Researcher: The target is the probable chemoreceptor glutamine deamidase CheD 2 from Syntrophus aciditrophicus: MNSKAIKPSCEYFLLPGYIFMSPEPYLISTVVGSSVAVALWDADSKLGGMLSFLYPFRESSAESTAIYGNVAITYMVRMFREEGAKKKNLRSQIFGGAESDCCEADQIAHENVKTARSVLKKHGIKVISEDVGGRLGRKIVYNTFQNEALIYKVNTLRNSDWYPYDGQGRQA

The starting binder is a nanobody: AVQLQASGGGFVQPGGSLRLSCAASGFTFSFYIMGWFRQAPGKEREFVSFITFSGGRTDYADSVKGRFTISRDNSKNTVYLQMNSLRAEDTATYYCAAKTYRILTGSGTTYTEYDYWGQGTQVTVSS

The two are predicted to dock like this:
């Protein structure tokens, strides 16, 4: 049987606070500034997904949402485990955490990356790649079948892509 | 072409049981989350239940919890809904639906729109 390259025909644009997972090959696109995206992949079944979060950590379950890194990662790991994935077969990649001109955003960017690393380590999940930090935003296209990401570093993102400018006006 | 064929509906007395089936073709069944929805005359379609790709997670609307059980047999490309302790308010057309992905947002699981829908099967609960 001849093998041929799988080019995913399905596409999904991932927004902050969302978790997406599919056993079907997908191209998942997202944009991160000080936020962080995490790809998770089951090497055994090729089940793949991506999440994006804005804030590093939340302890309270009453307002826990996937916009927080600890919550989002824990939820996505559970989603994979529910489908039979074993933690030893999971591979993760971390993207984002770019610095901006705002001191608060720089601290959040670093805390987001630290949280992603910490929570993945706590779950025993191997981080096989990172593209984090620096001063440039990232546009990411993740191929879930091949577990490969294309990363475009950009100077120009909308203010809503940089914490704390959540769709508000620009600061010069 | 994707096809979802729901069957097993019928007329039943209150307190009775029915088992709905939804046979799927035209796609790799194990790649799909399967759901059941229902619509009574003059009402909007409402969520009943879903089951994930492997069957590892199921969920139910509050109105049917404890009475309905969703299951799937991936070797037969079929999803089932066992409906027990039926009530007049369960009268509706029941539809199966499929999607290839799971999205979860803020407060937990969200019931996103499904991509493929069956024609439905009628369930009537009346004395």
């Amino acid at each position: 049987m001849n093998s041929k390259a799988i080019k995913p025909s399905c596409e999904y644009f991932l927004l902050p606070g969302y978790i997406f997972m599919s056993p079907e090959p997908y191209l998942i696109s997202t944009v991160v500034g000080s936020s962080v995206a995490v790809a998770l992949w089951d090497a055994d079944s090729k089940l793949g997904g991506m999440l994006s979060f804005l804030y590093p950590f939340r302890e309270s379950s009453a307002e826990s949402t996937a916009i927080y890194g600890n919550v989002a990662i824990t939820y996505m790991v559970r989603m994979f485990r529910e489908e039979g994935a074993k933690k030893k077969n999971l591979r993760s990649q971390i993207f984002g955490g770019a610095e901006s001109d705002c001191c608060e955003a720089d601290q959040i960017a670093h805390e987001n990356v630290k949280t992603a690393r910490s929570v993945l380590k706590k779950h025993g999940i191997k981080v096989i790649s990172e593209d984090v930090g620096g001063r440039l935003g990232r546009k990411i296209v993740y191929n879930t079948f091949q577990n490969e990401a294309l990363i475009y570093k950009v100077n120009t993102l909308r203010n809503s892509d940089w914490y704390p400018y959540d769709g508000q006006g620009r600061q010069a | 072409a994707v096809q979802l064929q729901a069957s097993g509906g019928g007329f039943v007395q209150p307190g009775g049981s029915l088992r709905l089936s939804c046979a799927a073709s035209g796609f790799t069944f194990s790649f799909y989350i399967m759901g059941w929805f229902r619509q009574a005359p003059g009402k909007e379609r409402e969520f009943v239940s879903f089951i994930t790709f492997s069957g590892g997670r199921t969920d139910y609307a509050d109105s049917v919890k404890g009475r309905f059980t969703i299951s799937r047999d991936n070797s037969k490309n079929t999803v089932y809904l066992q409906m027990n302790s039926l009530r007049a308010e369960d009268t509706a057309t029941y539809y199966c639906a499929a999607k290839t992905y799971r999205i979860l947002t803020g407060s937990g699981t969200t019931y996103t729109e499904y991509d493929y829908w069956g024609q439905g099967t009628q369930v009537t609960v009346s004395s």

Where does it sit?

Modeller: Numbering sequentially along each chain, its CDR3 pairs with the target strand carrying Ile19 and Met21. CDR2 meets the target helix bearing Glu82 and Glu83, and CDR1 rests on target Pro23 and Glu24. All structures and outcomes here are computed predictions, not measurements.

Researcher: Is the binder substitution Gly106Asp harmful or helpful?

Modeller: Neither, by prediction. This CDR3 glycine only grazes the target. Aspartate rests against target Thr65 but finds no charged partner, and the starting design remains the running best.

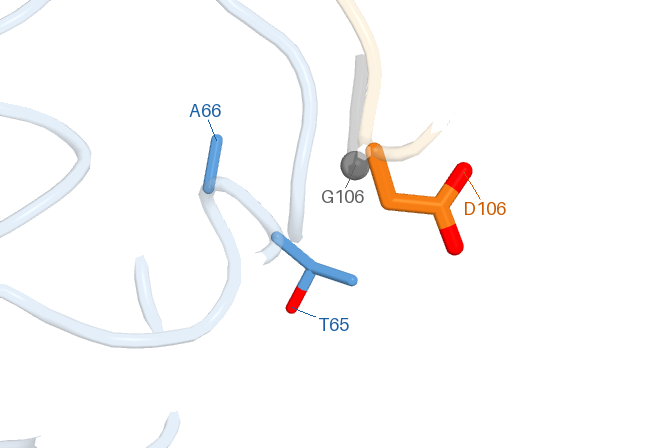
Gly106Asp is shown with the old residue in gray, the new in orange, and target Thr65 and Ala66 in blue. In every panel, a dashed line is a polar contact in that particular model; the text counts only contacts that most of the models share.

Researcher: Is Gly56Asn bad news for binding?

Modeller: Yes, predicted binding suffers badly. Gly56 in CDR2 just brushes target Glu82, and with asparagine the binder has no reliable placement. Glycine stays.

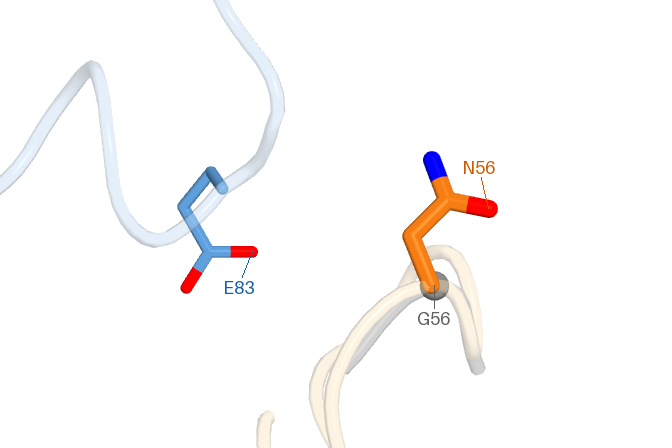
Gly56Asn is shown near target Glu83, with the old binder overlaid on the new pose.

Researcher: Weaker or stronger: the binder with Tyr101Asp?

Modeller: Much weaker, as modelled. The CDR3 tyrosine lies against target Phe20, whereas the aspartate variant cannot be docked with confidence. A charge probably suits that nonpolar ring poorly.

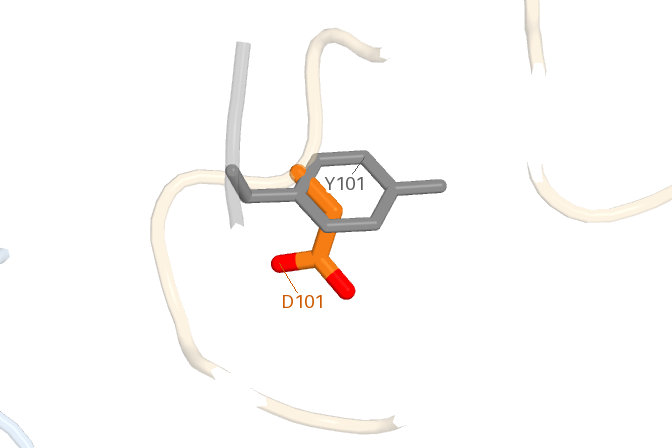
Tyr101Asp is shown with the old binder overlaid on the new pose and no target residue near enough to draw.

Researcher: Claim: the Gly56Trp variant binds better than the running best. Agree or disagree?

Modeller: Disagree; it is predicted to bind far worse. Again, no trustworthy complex emerges. Two very different side chains fail here, so this spot near target Glu82 may need glycine's small size or backbone freedom.

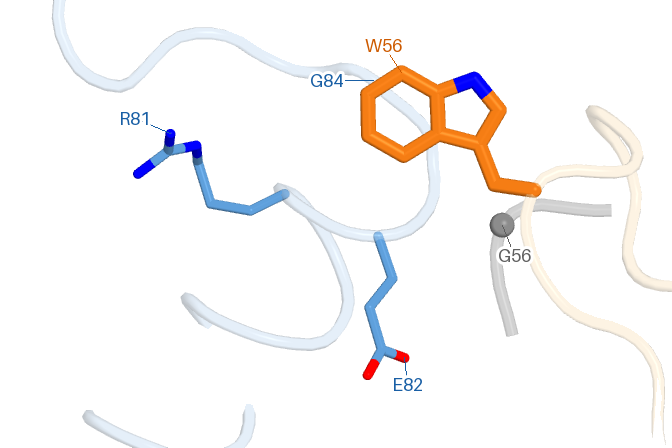
Gly56Trp is shown with target Arg81, Glu82 and Gly84.

Researcher: Quick question: does Phe53Trp improve binding?

Modeller: Yes, predicted binding goes up. Tryptophan keeps this CDR2 position's contacts with target Met21, Pro23 and Glu83 and adds Ser22. Its larger ring plausibly fills the space between strand and helix better. This variant becomes the running best.

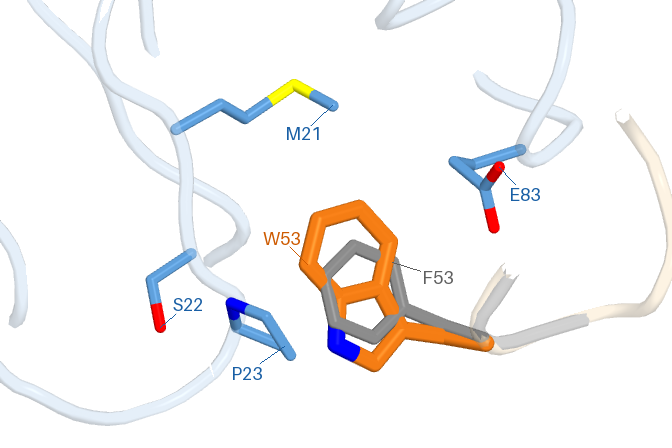
Phe53Trp is shown with target Met21, Ser22, Pro23 and Glu83.

Researcher: Should I expect Trp53Met to leave binding intact, or change it?

Modeller: Expect a change, much for the worse. With a flexible chain replacing the ring against target Met21 and Pro23, the binding pose becomes uncertain. The site seems to want a broad aromatic face, and Trp53 stays.

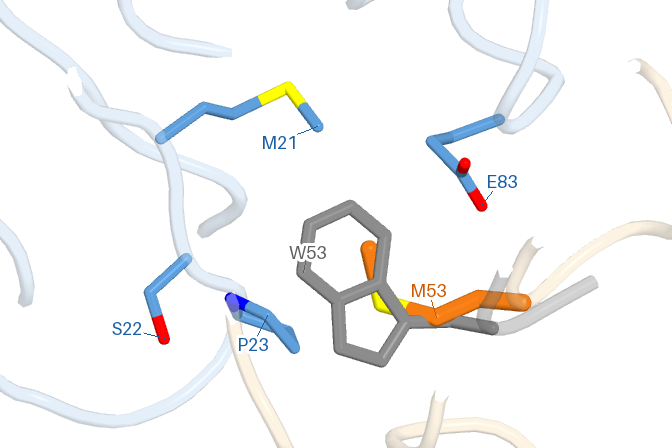
Trp53Met is shown with target Met21, Ser22, Pro23 and Glu83.

Researcher: Is Phe31Asn harmful or helpful?

Modeller: Helpful, the prediction suggests. In CDR1, asparagine still touches target Pro23 and Glu24 and adds a hydrogen bond to Glu24, although binder Thr100 loses its own bond to that residue. A polar amide probably suits this acidic spot better than a phenyl ring. Asn31 is carried forward with Trp53.

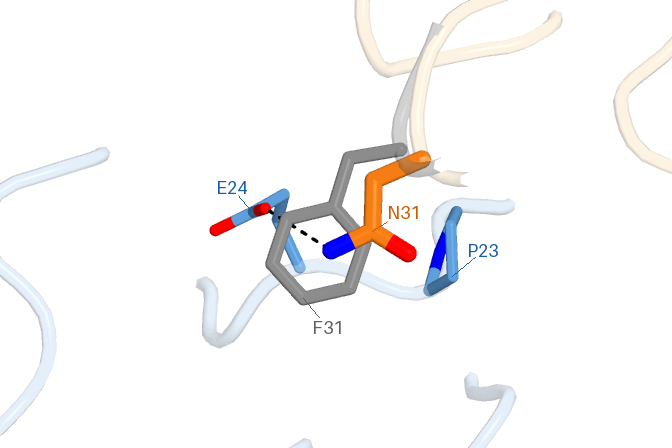
Phe31Asn is shown with target Pro23 and Glu24.

Researcher: Is Arg102Trp bad news for binding?

Modeller: Yes, computed binding suffers. This CDR3 position keeps its backbone hydrogen bond with target Met21 and its contact with Met79, but loses its salt bridge to Glu82. Binder Arg57 also loses its bridge to that glutamate, and binder Thr100 its hydrogen bond to target Tyr26. Tryptophan's bulk may unsettle its neighbours.

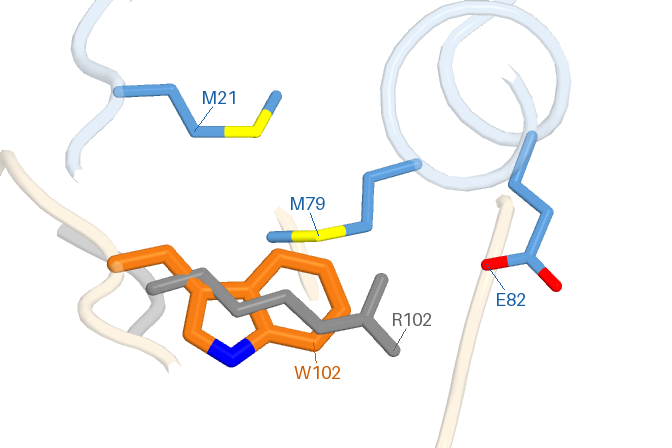
Arg102Trp is shown with target Met21, Met79 and Glu82.

Researcher: Weaker or stronger with Arg102Met?

Modeller: Neither, as modelled. Methionine also gives up the bridge to target Glu82 while keeping the Met21 and Met79 contacts, but binder Arg57 retains its own bridge. The charge at 102 therefore looks dispensable. The running best is unchanged.

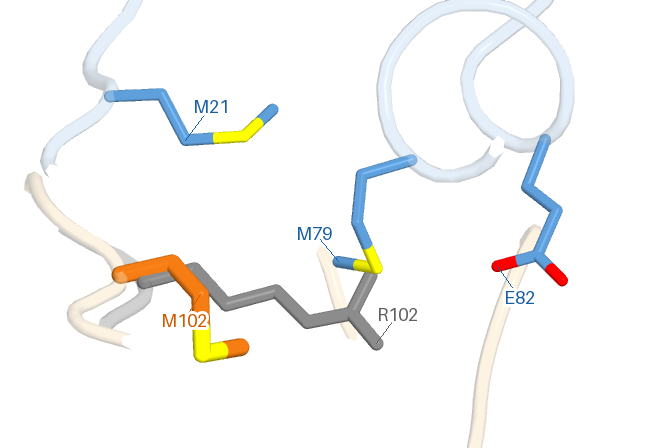
Arg102Met is shown with target Met21, Met79 and Glu82.

Researcher: Claim: the Tyr101Thr variant beats the running best. Agree or disagree?

Modeller: Disagree; predicted binding is about equal. Threonine still meets target Phe20 and adds Tyr26, while the backbone of binder Gly106 gains hydrogen bonds to target Gly17 and Thr65. These may offset the lost ring. Tyr101 stays.

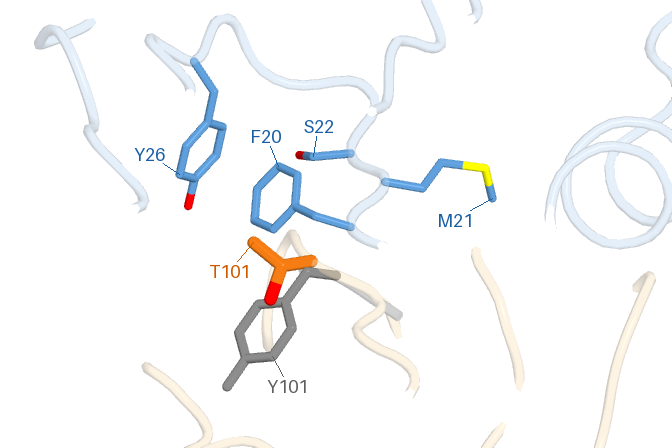
Tyr101Thr is shown with target Phe20, Met21, Ser22 and Tyr26.

Researcher: Does Arg102Phe make the nanobody bind better?

Modeller: Yes, modelled binding goes up. Phenylalanine loses the bridge to target Glu82, keeps the Met21 backbone bond, and lies against Tyr75 as well as Met79. Binder Arg57 keeps its salt bridge and gains a hydrogen bond to target Tyr75, though it nears the target's like-charged Arg78. A phenyl ring may cover this nonpolar patch better than methionine without tryptophan's bulk. Phe102 joins the running best.

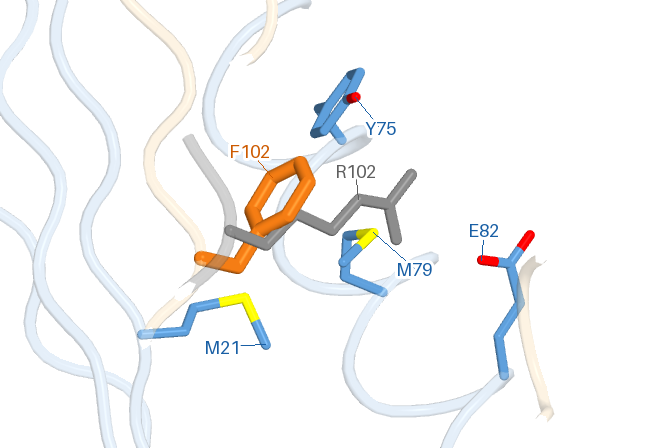
Arg102Phe is shown with target Met21, Tyr75, Met79 and Glu82.

Researcher: Should I expect Thr52Lys to leave binding intact, or change it?

Modeller: Expect a large change for the worse. This CDR2 threonine hydrogen-bonds to target Glu83. Lysine forms salt bridges with both Glu82 and Glu83, but the pose shifts: binder Trp53 leaves target Leu47, and binder Arg57 loses its bond to target Tyr75. Accommodating the long chain apparently costs more than the charge pairs return.

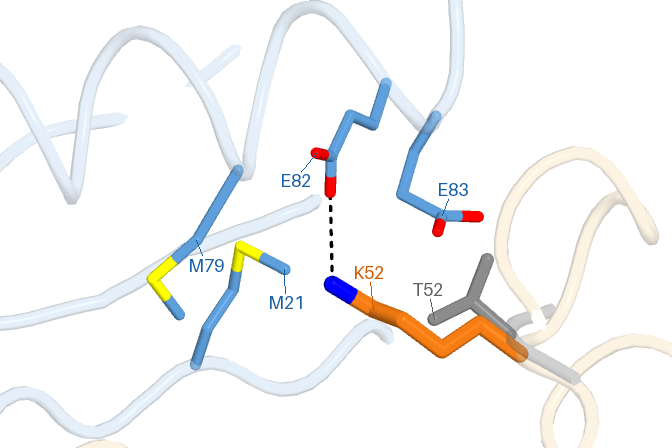
Thr52Lys is shown with target Met21, Met79, Glu82 and Glu83.

Researcher: Is Tyr101Leu harmful or helpful?

Modeller: Harmful, by prediction. Leucine keeps the contact with target Phe20 and adds Tyr26, just as the tolerated threonine does, so these contacts do not explain the drop. Tyrosine stays.

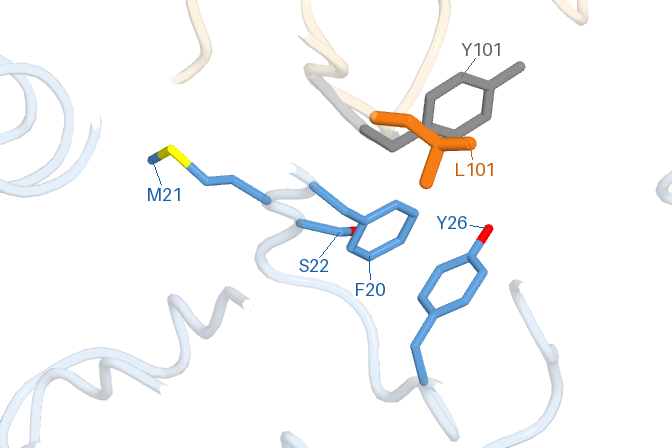
Tyr101Leu is shown with target Phe20, Met21, Ser22 and Tyr26.

Researcher: Is Thr105Met bad news for binding?

Modeller: Yes, predicted binding falls. Like threonine, methionine at this CDR3 position touches target Tyr18. It also reaches Gly169 in the target's C-terminal tail, which picks up other binder contacts. Pinning down a possibly flexible tail could carry a cost, but the cause is unclear. Thr105 stays.

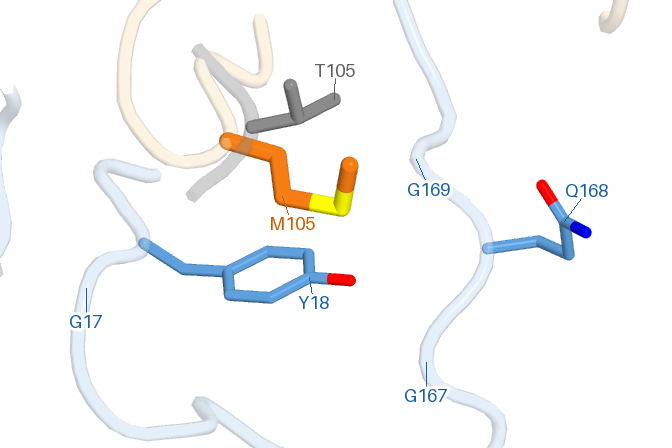
Thr105Met is shown with target Gly17, Tyr18, Gly167, Gln168 and Gly169.

Researcher: Which variant ranks best overall?

Modeller: Phe31Asn/Phe53Trp/Arg102Phe, which has a confidently modelled interface and is predicted to bind far better than the start: AVQLQASGGGFVQPGGSLRLSCAASGFTFSNYIMGWFRQAPGKEREFVSFITWSGGRTDYADSVKGRFTISRDNSKNTVYLQMNSLRAEDTATYYCAAKTYFILTGSGTTYTEYDYWGQGTQVTVSS

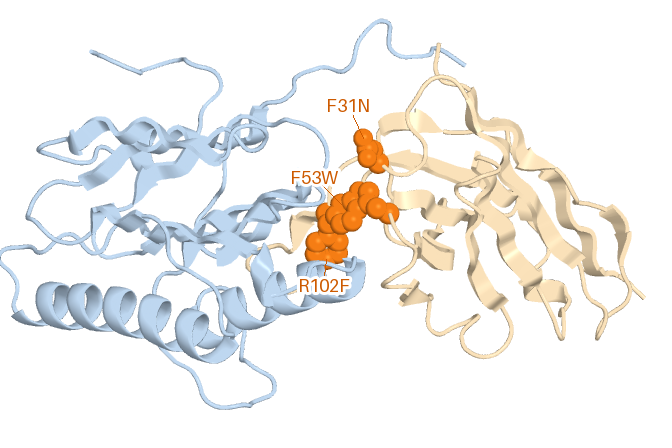
The final complex shows the target in pale blue, the binder in pale orange, and side chains differing from the start as orange spheres.

Researcher: What does this target want from a binder?

Modeller: The predictions favor a CDR3 whose backbone at 102 and 104 pairs with target Met21 and Ile19, while binder Tyr101, Ile103 and Thr105 cover the target's aromatic Tyr12, Tyr18 and Phe20. They favor rings sized to their sites: tryptophan at binder 53 against target Met21 and Pro23, and phenylalanine at binder 102 against target Tyr75 and Met79. The target's glutamates take polar partners from the binder: Asn31 for Glu24, Thr52 and Ser54 for Glu83, and Arg57 for Glu82.

In the binder, the predictions argue against replacing Gly56, and against lysine at 52, methionine at 53 or 105, aspartate or leucine at 101, and tryptophan at 102. Extra contacts, even salt bridges, seem worth little if they disturb the surrounding fit.